# Mutating a minibinder against an Amycolatopsis DUF385 domain-containing protein

The target is a DUF385 domain-containing protein from Amycolatopsis.

Target sequence: MSTVEWHQPPAPLVKTLNAVLRRVLPSPLGRGVREFMLLAFAGRRTGRAYRVPVTAHRDAEGLYALTPAGWRANFRGGADVAVTYAGRTTPMRGLLVEDEAAVARTYLTRITELGLRRAGREIGLRFPAGRLPTLDEVAELARREHFGVVRLSDQT

Starting binder: SMTFFEKLKRLMFRLIVAQDRAFRPRDPDDEDDGGEGNPLFNEYYAADPDEIDPEAFAALFRLAAQEQ

Computed backbone of the complex, before any changes:
């Protein structure tokens, strides 16, 4: 029953979420909001501006997004992106990770850091066996479910 | 019991996951679209230029200039 709502949420609810995040994240209140970020970029076909809210992930190399969504193709080969995170908007470079093994390692590392419950909630993964998946299992899921990683780095 | 703020964060995570799933390519080989061919993607994520702060807008302008 709940999975039906998760496939295609109501447009007014989505628009309200986006409006809230678009206002809160760049404000002083956004300094304390470390769970989410906004990615602003030009569509690679038309140049049209988009602002996509994503869950923020961070490691020693910086911020990254985990997504199965097709919009990640805008970052194939690298693309400019404005990242709003923790109350600041920073011009960055977004790079779609093309190496399937690197994608799988990134997802497995994050799943391990979050634990199964948080990974289920925050990444949207299910763990039927009730245990951490193996790297091979993550790699197979990533191919089937279109897992993707967009890494974000400061522009130099 | 969870606080209101924690419940709101969980709702936000859930909605982001649902949006991402809604825009997943149906065919594993169909990755070239970038989302722009889907009217729902434009409805959810298209931004007016004046909604983007100046630093974000400058980055997008540089991308557009590189397409020349």
């Amino acid at each position: 029953m709940s999975t039906v709502e998760w496939h295609q949420p109501p447009a007014p609810l989505v628009k309200t979420l986006n409006a809230v995040l678009r206002r809160v994240l760049p404000s002083p209140l956004g300094r304390g909001v470390r769970e989410f970020m906004l990615l602003a970029f030009a569509g690679r076909r038309t140049g049209r501006a988009y602002r996509v809210p994503v869950t923020a992930h961070r490691d020693a190399e910086g911020l990254y997004a985990l997504t199965p969504a097709g919009w990640r193709a805008n970052f194939r080969g690298g693309a400019d992106v404005a990242v709003t995170y923790a109350g600041r908007t920073t011009p960055m470079r977004g790079l779609l990770v093309e190496d399937e093994a690197a994608v799988a390692r990134t997802y497995l590392t994050r799943i391990t850091e979050l634990g199964l419950r948080r990974a289920g909630r925050e990444i949207g993964l299910r763990f039927p066996a009730g245990r951490l998946p193996t790297l091979d299992e993550v790699a197979e899921l990533a191919r089937r479910e279109h897992f993707g990683v967009v890494r974000l780095s400061d522009q130099t | 019991s969870m606080t209101f703020f924690e419940k709101l964060k969980r709702l936000m995570f859930r909605l982001i996951v649902a949006q991402d799933r809604a825009f997943r390519p149906r065919d594993p080989d169909d990755e070239d679209d970038g989302g722009e061919g889907n009217p729902l993607f434009n409805e959810y994520y298209a931004a007016d230029p004046d909604e983007i702060d100046p630093e974000a807008f400058a980055a997008l302008f540089r991308l557009a200039a590189q397409e020349q």

All structures and binding outcomes here come from computation, and none has been measured.

## Candidate 1

The starting binder, our first template, receives glutamine in place of Glu55 and serine in place of Ala56. Both sit in helix 3, without lasting target contacts.

The pair is computed to be strongly unfavorable and is dropped. No reliable pose emerges, and the contacts offer no explanation, though serine's weaker helix preference could matter.

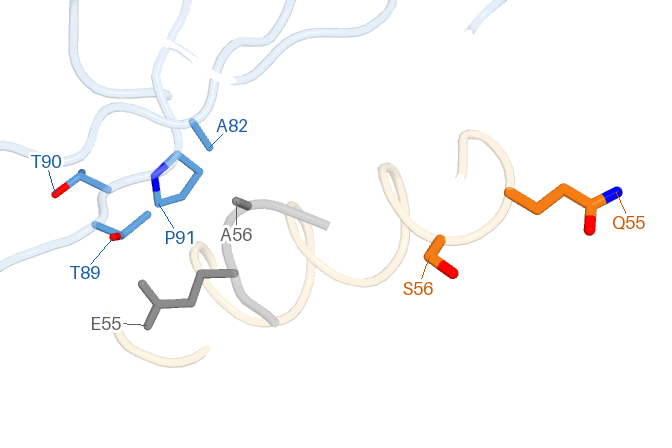
Binder mutations Glu55Gln and Ala56Ser, overlaid on the template's pose, with old side chains gray, new ones orange, and target Ala82, Thr89, Thr90 and Pro91 blue. Only one of the repeated predictions is pictured each time, with dashes for its possible hydrogen bonds; a bond that most other predictions lack is treated as absent in the text.

## Candidate 2

Next come glutamate in place of Asp27, a loop residue with no regular partner, and phenylalanine in place of Leu60, which grazes target Ala40 from helix 3.

This candidate underperforms badly in silico and cannot be placed with confidence. Little direct contact is at stake, so perhaps the larger ring crowds the binder's own helices.

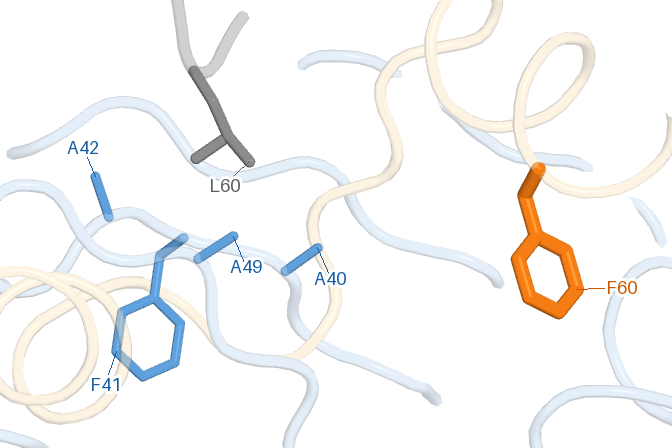
Binder mutation Leu60Phe, overlaid on the template's pose, with target Ala40, Phe41 and Ala42.

## Candidate 3

This candidate has tryptophan in place of Asp33, serine in place of Tyr44 and valine in place of Ala46. In the loops, the aspartate pairs with target Arg45 and the alanine rests on target Arg48 and Tyr50. The tyrosine, in helix 2, covers target Ala11 and Val14 and hydrogen-bonds to the Pro9 backbone.

The combination is predicted to be very harmful, leaving no dependable pose. Losing the aromatic cover is one plausible cause among three simultaneous changes.

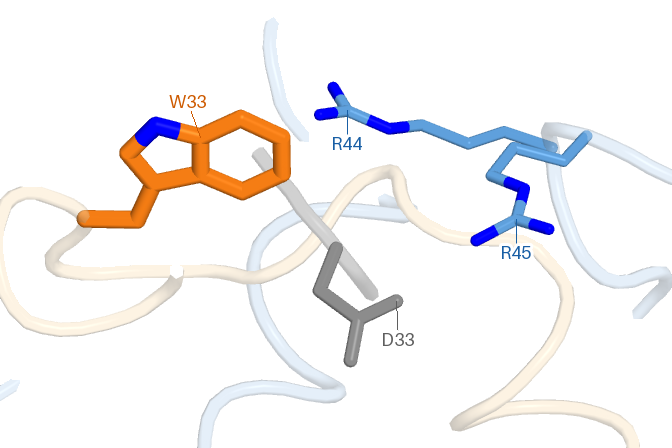
Binder mutation Asp33Trp, overlaid on the template's pose, with target Arg44 and Arg45.

## Candidate 4

Alanine goes in place of both Pro25 and Pro28, and aspartate in place of Asn42. Both loop prolines lean on target His146, the first also on Gly70. From helix 2, the asparagine touches target Arg48 and hydrogen-bonds to Tyr50.

The result is computed to be highly unfavorable, with the binder's position unresolved. Prolines restrict the backbone, so removing two may leave this loop too mobile, although the new charge could contribute.

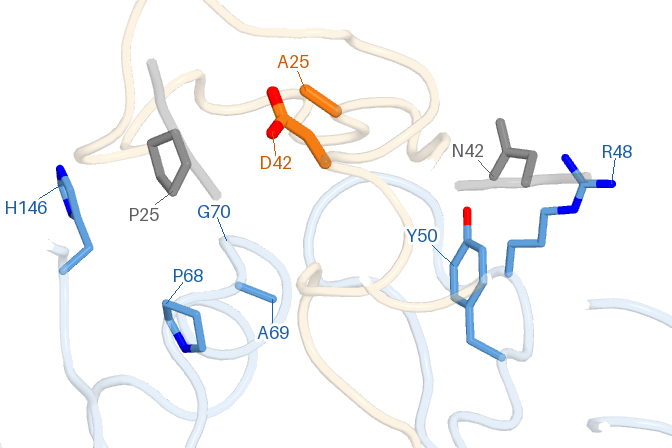
Binder mutations Asn42Asp and Pro25Ala, overlaid on the template's pose, with target Arg48, Tyr50, Gly70 and His146.

## Candidate 5

Here we have alanine in place of Phe13 and serine in place of Ala46. The helix 1 ring lies among target Glu35, Phe36, Thr55, Arg121 and Glu122, while the loop alanine meets target Arg48 and Tyr50.

In silico, the candidate underperforms by a wide margin and finds no convincing pose. A methyl group probably cannot fill the ring's space, though the serine's effect is not separated.

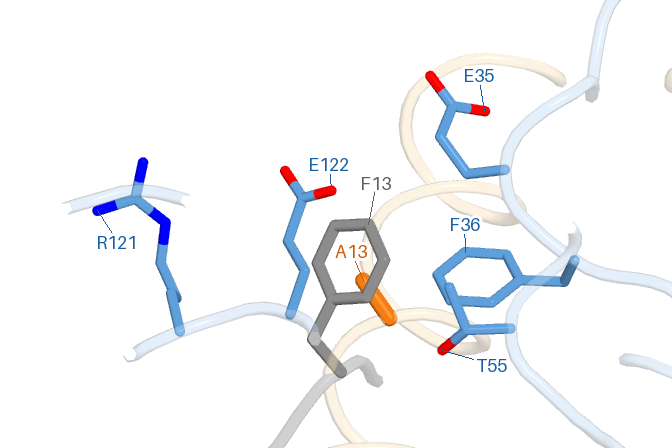
Binder mutation Phe13Ala, overlaid on the template's pose, with target Phe36, Thr55 and Glu122.

## Candidate 6

The mutations are methionine in place of Arg21, alanine in place of Leu40 and histidine in place of Ala56, one per helix. The arginine hydrogen-bonds to the target's Gly124 backbone, the leucine brushes target Gln8, and binder Ala56 has no steady partner.

Together they are predicted to be severely harmful, and the docking becomes uncertain. Methionine cannot donate arginine's side-chain hydrogen bond, which may be part of the cost.

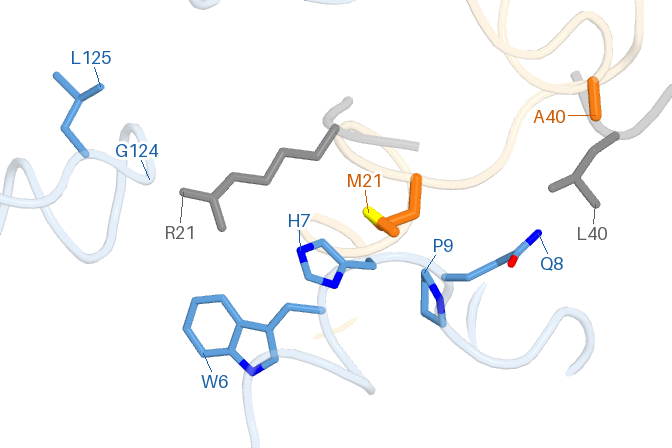
Binder mutations Arg21Met and Leu40Ala, overlaid on the template's pose, with target Trp6, Gln8 and Gly124.

## Candidate 7

The binder takes isoleucine in place of Met12 and asparagine in place of Asp33. The methionine, in helix 1, sits against target Leu17, Leu21 and Phe36, and the loop aspartate forms a salt bridge with target Arg45.

This pairing is computed to be very unfavorable, with no trustworthy pose to inspect. Isoleucine preserves hydrophobic character, so the altered loop is a reasonable suspect, but neither mutation is tested alone.

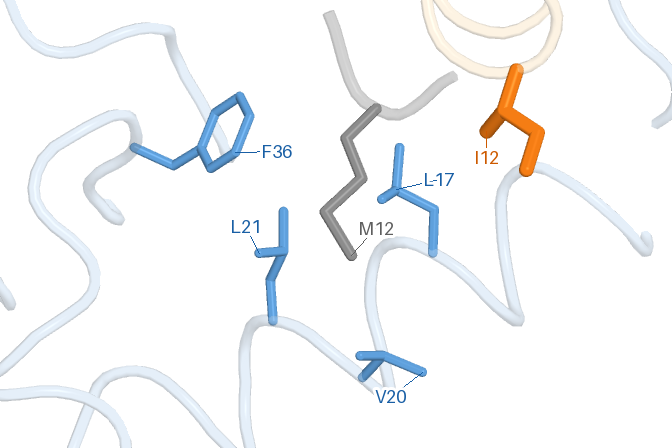
Binder mutation Met12Ile, overlaid on the template's pose, with target Leu17, Leu21 and Phe36.

## Candidate 8

Helix 1 gets glutamate in place of Lys9 and asparagine in place of Asp20. The lysine pairs with target Glu35, and the aspartate hydrogen-bonds to target Thr67 beside Pro68 and Ala69.

The candidate heavily underperforms the template in silico, without a settled pose. Turning a salt bridge into two facing acids is a likely penalty, and neutralizing the aspartate may add to it.

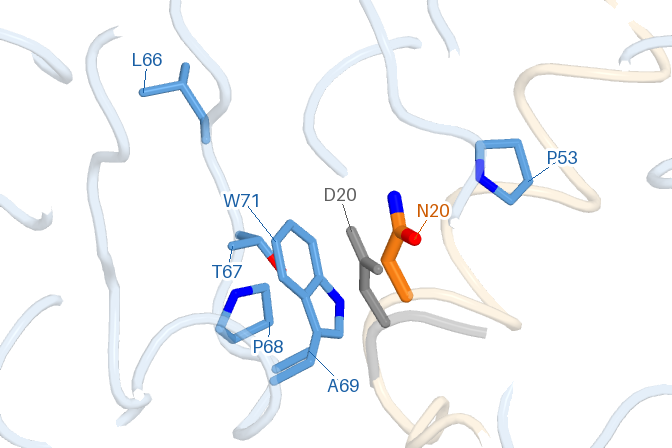
Binder mutation Asp20Asn, overlaid on the template's pose, with target Thr67, Pro68 and Ala69.

## Candidate 9

Now we have glutamate in place of Asp32, aspartate in place of Asn42 and alanine in place of Glu43. The first, in the loop, skims target Arg44. In helix 2, the second contacts target Arg48 and Tyr50, and the third forms a salt bridge with target Lys15.

The trio is predicted to be strongly harmful, and no clear pose survives. Disturbing neighboring polar contacts on helix 2 could be responsible.

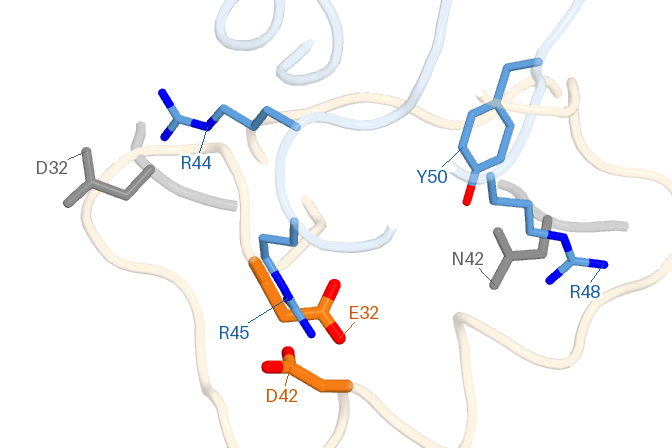
Binder mutations Asp32Glu and Asn42Asp, overlaid on the template's pose, with target Arg44, Arg48 and Tyr50.

## Candidate 10

This one carries histidine in place of Phe13, isoleucine in place of Val17 and aspartate in place of Glu31. On helix 1, the phenylalanine occupies the patch around target Phe36 and Thr55, and the valine meets target Ile123 and Gly124. The loop glutamate has only glancing contacts, including target Arg76.

The mutations are predicted to be harmless but no improvement, so the starting binder remains the template. Histidine adds a hydrogen bond to target Thr55, isoleucine also reaches target Glu122, and aspartate pairs with target Arg76. Losses elsewhere, including the bridge from binder Asp33 to target Arg45, may offset these gains.

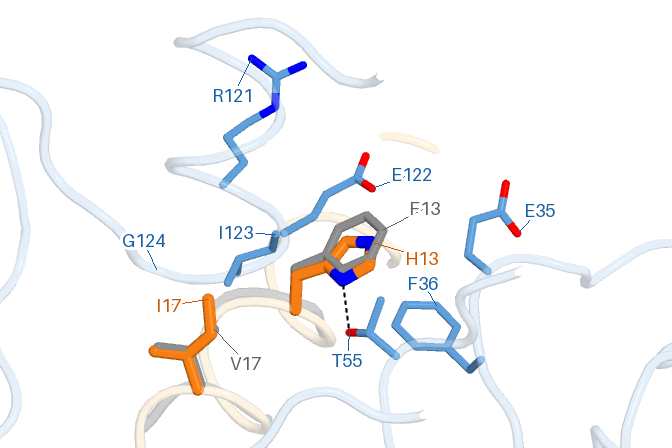
Binder mutations Phe13His and Val17Ile with target Phe36, Thr55, Glu122 and Ile123.

## Candidate 11

The loop receives glutamate in place of Arg24 and tyrosine in place of Asp33. The arginine lies against target Pro68 and His146 and pairs with Glu145, while the aspartate pairs with target Arg45.

These changes are computed to be deeply unfavorable, yielding no credible pose. Repulsion between the new glutamate and target Glu145 is plausible, though the bulky tyrosine may also disturb the loop.

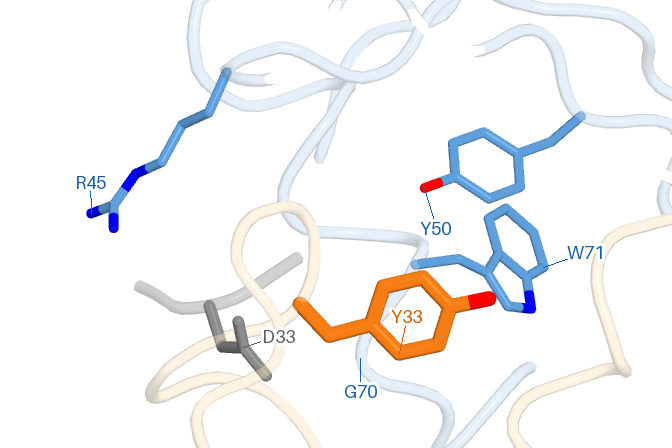
Binder mutation Asp33Tyr with target Arg45, Tyr50, Gly70 and Trp71.

## Candidate 12

Helix 1 takes histidine in place of Phe13 and glutamate in place of Asp20. The old ring rests on the target's Phe36 and Thr55 patch, and the old acid hydrogen-bonds to target Thr67.

This candidate outperforms the template in silico and replaces it. Histidine retains most of the ring's packing and hydrogen-bonds to target Thr55, while glutamate keeps the Thr67 bond. Binder Phe23 gains contact with target Ala69, although binder Asp33 loses its salt bridge. A polar ring seems suited to this partly polar patch, but histidine brought no net gain in candidate 10, so the longer acid or the combination may matter.

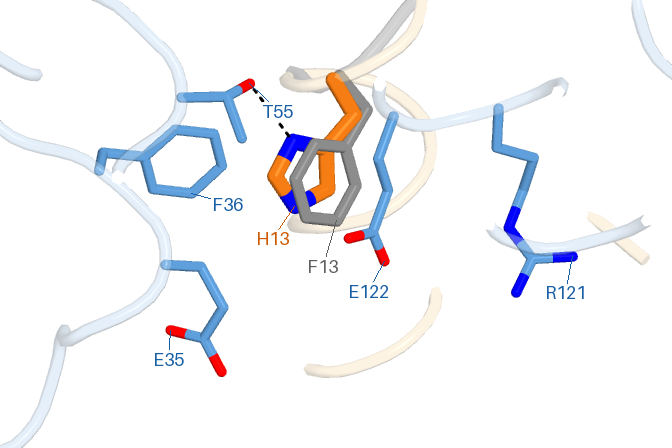
Binder mutation Phe13His with target Glu35, Phe36, Thr55 and Glu122.

## Candidate 13

Into the new template go aspartate in place of Glu20, tryptophan in place of Arg21 and arginine in place of Tyr45. The two helix 1 residues hydrogen-bond to target Thr67 and Gly124, respectively. The helix 2 tyrosine covers target Val52 and Pro53 and shares a backbone hydrogen bond with Arg51.

The set is predicted to be very harmful and is discarded. The binder shifts: tryptophan finds target Trp6, Pro68 and Phe147, aspartate scarcely reaches target Thr67, and arginine lands near target Arg48. The added bulk and that like-charge approach probably outweigh the new packing.

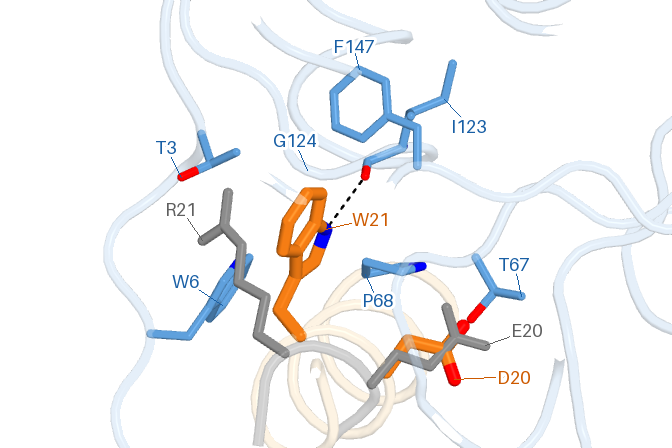
Binder mutations Arg21Trp and Glu20Asp with target Trp6, Thr67, Pro68 and Phe147.

## Candidate 14

Here the binder has glycine in place of Met12, alanine in place of Arg14 and asparagine in place of Arg24. On helix 1, the methionine covers target Leu17, Leu21 and Phe36, and the first arginine touches target Thr3. The second, in the loop, pairs with target Glu145.

It underperforms markedly in silico. Glycine and alanine hardly reach the target, and asparagine trades the salt bridge for a hydrogen bond to the Glu145 backbone. Glycine probably both uncovers the hydrophobic patch and loosens the helix, though its share is unknown.

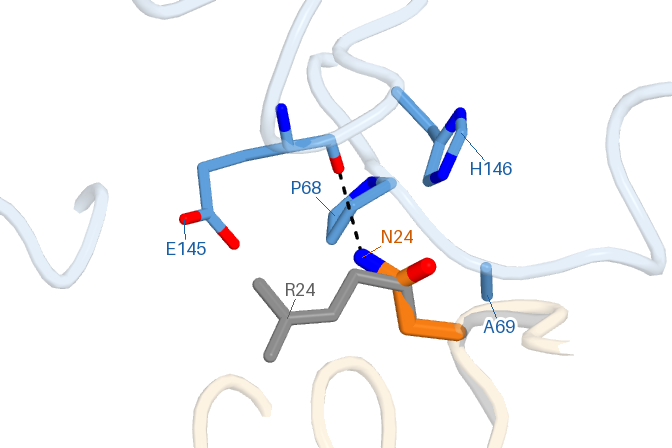
Binder mutation Arg24Asn with target Pro68, Glu145 and His146.

## Candidate 15

The mutations are isoleucine in place of Tyr45, which lies over target Val52 and Pro53, and asparagine in place of Glu67, near the binder's end and without a steady partner.

They are computed to be unfavorable and are left behind. Isoleucine touches target Tyr50 and Val52 but loses Pro53 and the backbone bond to Arg51. Its branch next to the backbone may fit this end of helix 2 poorly.

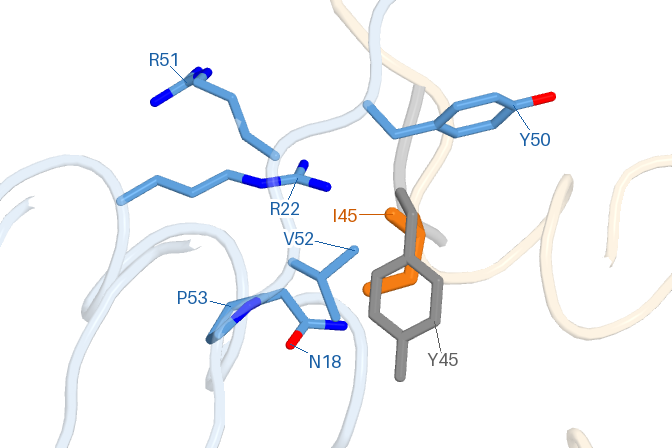
Binder mutation Tyr45Ile with target Tyr50, Arg51, Val52 and Pro53.

## Candidate 16

Next are methionine in place of Gln19 and glycine in place of Ala59. The helix 1 glutamine contacts target Val14 and hydrogen-bonds to Asn18, while the helix 3 alanine just grazes target Leu13.

The pair is predicted to be highly harmful, with no reliable placement. Losing the amide's hydrogen bond, weakening helix 3 with glycine, or both could account for it.

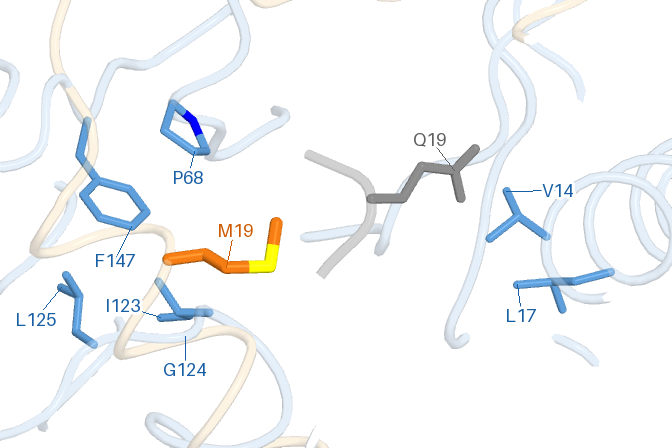
Binder mutation Gln19Met, overlaid on the template's pose, with target Val14, Leu17, Pro68 and Ile123.

## Candidate 17

This candidate puts phenylalanine in place of Tyr44 and isoleucine in place of both Ala47 and Gln66. The helix 2 tyrosine rests on target Ala11, Val14 and Lys15. The loop alanine shares a backbone hydrogen bond with target Ala49, and the helix 3 glutamine makes no lasting contact.

It underperforms in silico, so the template stands. Phenylalanine keeps target Ala11 and Val14 but loses Lys15, while the loop isoleucine preserves the backbone bond and adds target Tyr50. Farther away, binder Glu20 loses its hydrogen bond to target Thr67, which may contribute to the decline.

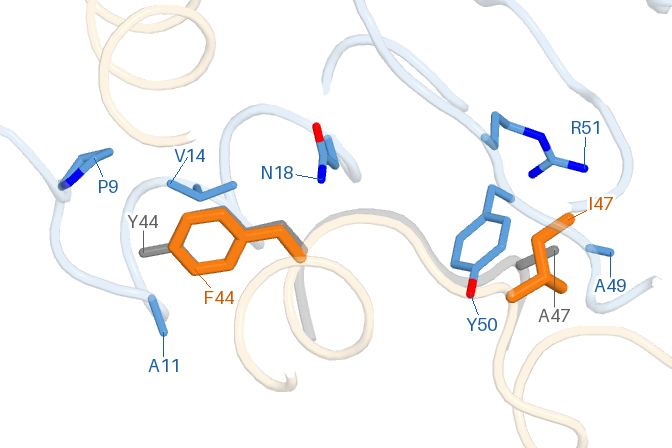
Binder mutations Tyr44Phe and Ala47Ile with target Ala11, Val14, Ala49 and Tyr50.

## Candidate 18

The binder gets lysine in place of Glu31 and leucine in place of Tyr45. In this template, the loop glutamate forms salt bridges with target Arg72 and Arg76, and the tyrosine covers target Val52 and Pro53.

The change is computed to be roughly neutral and is not adopted. Lysine only brushes target Ala73, suggesting that those bridges are dispensable. Leucine rests against target Asn18 and Val52. Like isoleucine, it loses the backbone bond to target Arg51, so side-chain shape or helix preference may better explain the difference from candidate 15.

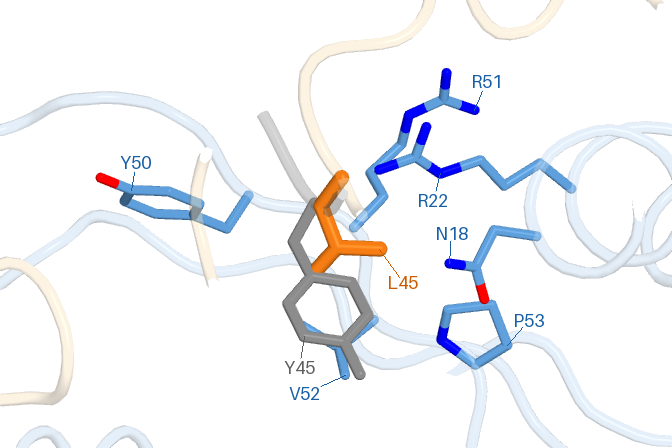
Binder mutation Tyr45Leu with target Asn18, Arg22 and Val52.

## Candidate 19

Here we have isoleucine in place of both Met12 and Val17, and leucine in place of Phe57. On helix 1, the methionine meets target Leu17, Leu21 and Phe36, and the valine target Ile123 and Gly124. The helix 3 ring touches target Thr16 and Val20.

The combination is predicted to be helpful and becomes the template. Binder Ile12 keeps the same hydrophobic partners, binder Ile17 adds target Glu122, and binder Leu57 retains only target Thr16. In the loop, binder Asp32 now pairs with target Arg72 and Arg76. Snugger packing and the rearranged loop may both contribute. Since isoleucine is tolerated at position 12 here, suspicion in candidate 7 falls more on the Asp33 mutation.

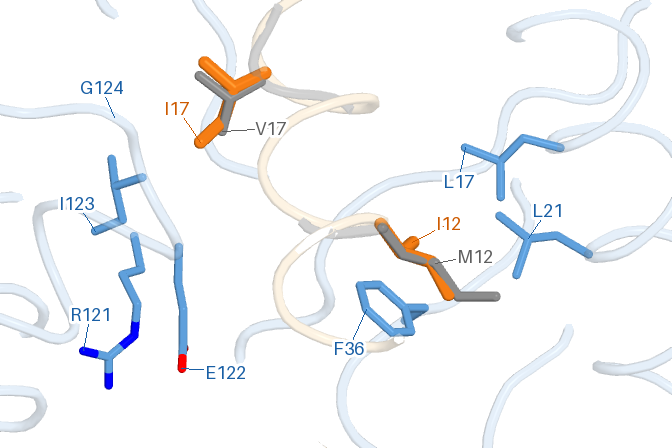
Binder mutations Met12Ile and Val17Ile with target Leu17, Leu21, Phe36, Glu122 and Ile123.

## The resulting design and the target's preferences

Candidate 19 is the best design overall and far outperforms the start in silico, with a confidently predicted interface. It carries His13 and Glu20 from candidate 12, plus Ile12, Ile17 and Leu57.

Final binder: SMTFFEKLKRLIHRLIIAQERAFRPRDPDDEDDGGEGNPLFNEYYAADPDEIDPEALAALFRLAAQEQ

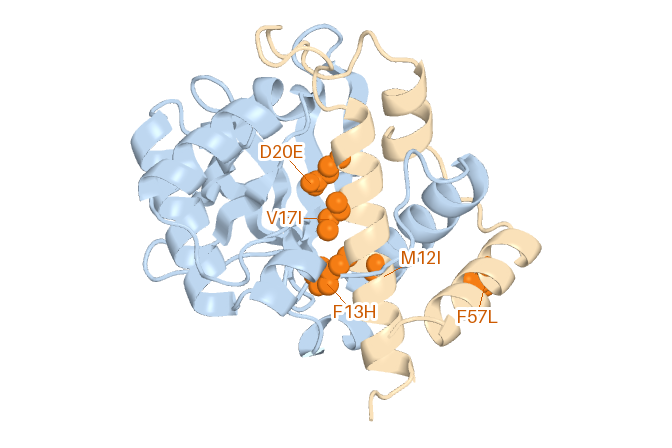
The whole final complex, with the target pale blue, the binder pale orange and side chains that differ from the start as orange spheres.

The predictions favor a helix 1 that combines hydrophobic packing with well-placed polar groups. Aliphatic residues at binder positions 12, 15, 16 and 17 cover target Leu13, Leu17, Leu21, Phe36 and Ile123. A hydrogen-bonding ring at position 13 suits target Thr55, and glutamate at 20 suits target Thr67. Binder Gln19 and Arg21 supply hydrogen bonds to target Asn18 and Gly124.

Around that core, the models favor complementary charge: binder Lys9 and Arg24 face target Glu35 and Glu145, and binder Asp32 faces target Arg72 and Arg76. Binder Glu36, never varied, hydrogen-bonds to the target loop from Arg44 to Thr46. On helix 2, tyrosines at 44 and 45 provide packing, with leucine apparently tolerated at 45. On helix 3, binder Ala56, Leu57 and Leu60 gather around target Thr16.

Because the mutations always come in groups, the warnings are inferences. The predictions argue against tiny side chains at binder positions 12 and 13, charge reversal at 9 or 24, replacing Arg21 or Asp33, isoleucine at 45, glycine within helices, and removing the loop prolines at 25 and 28.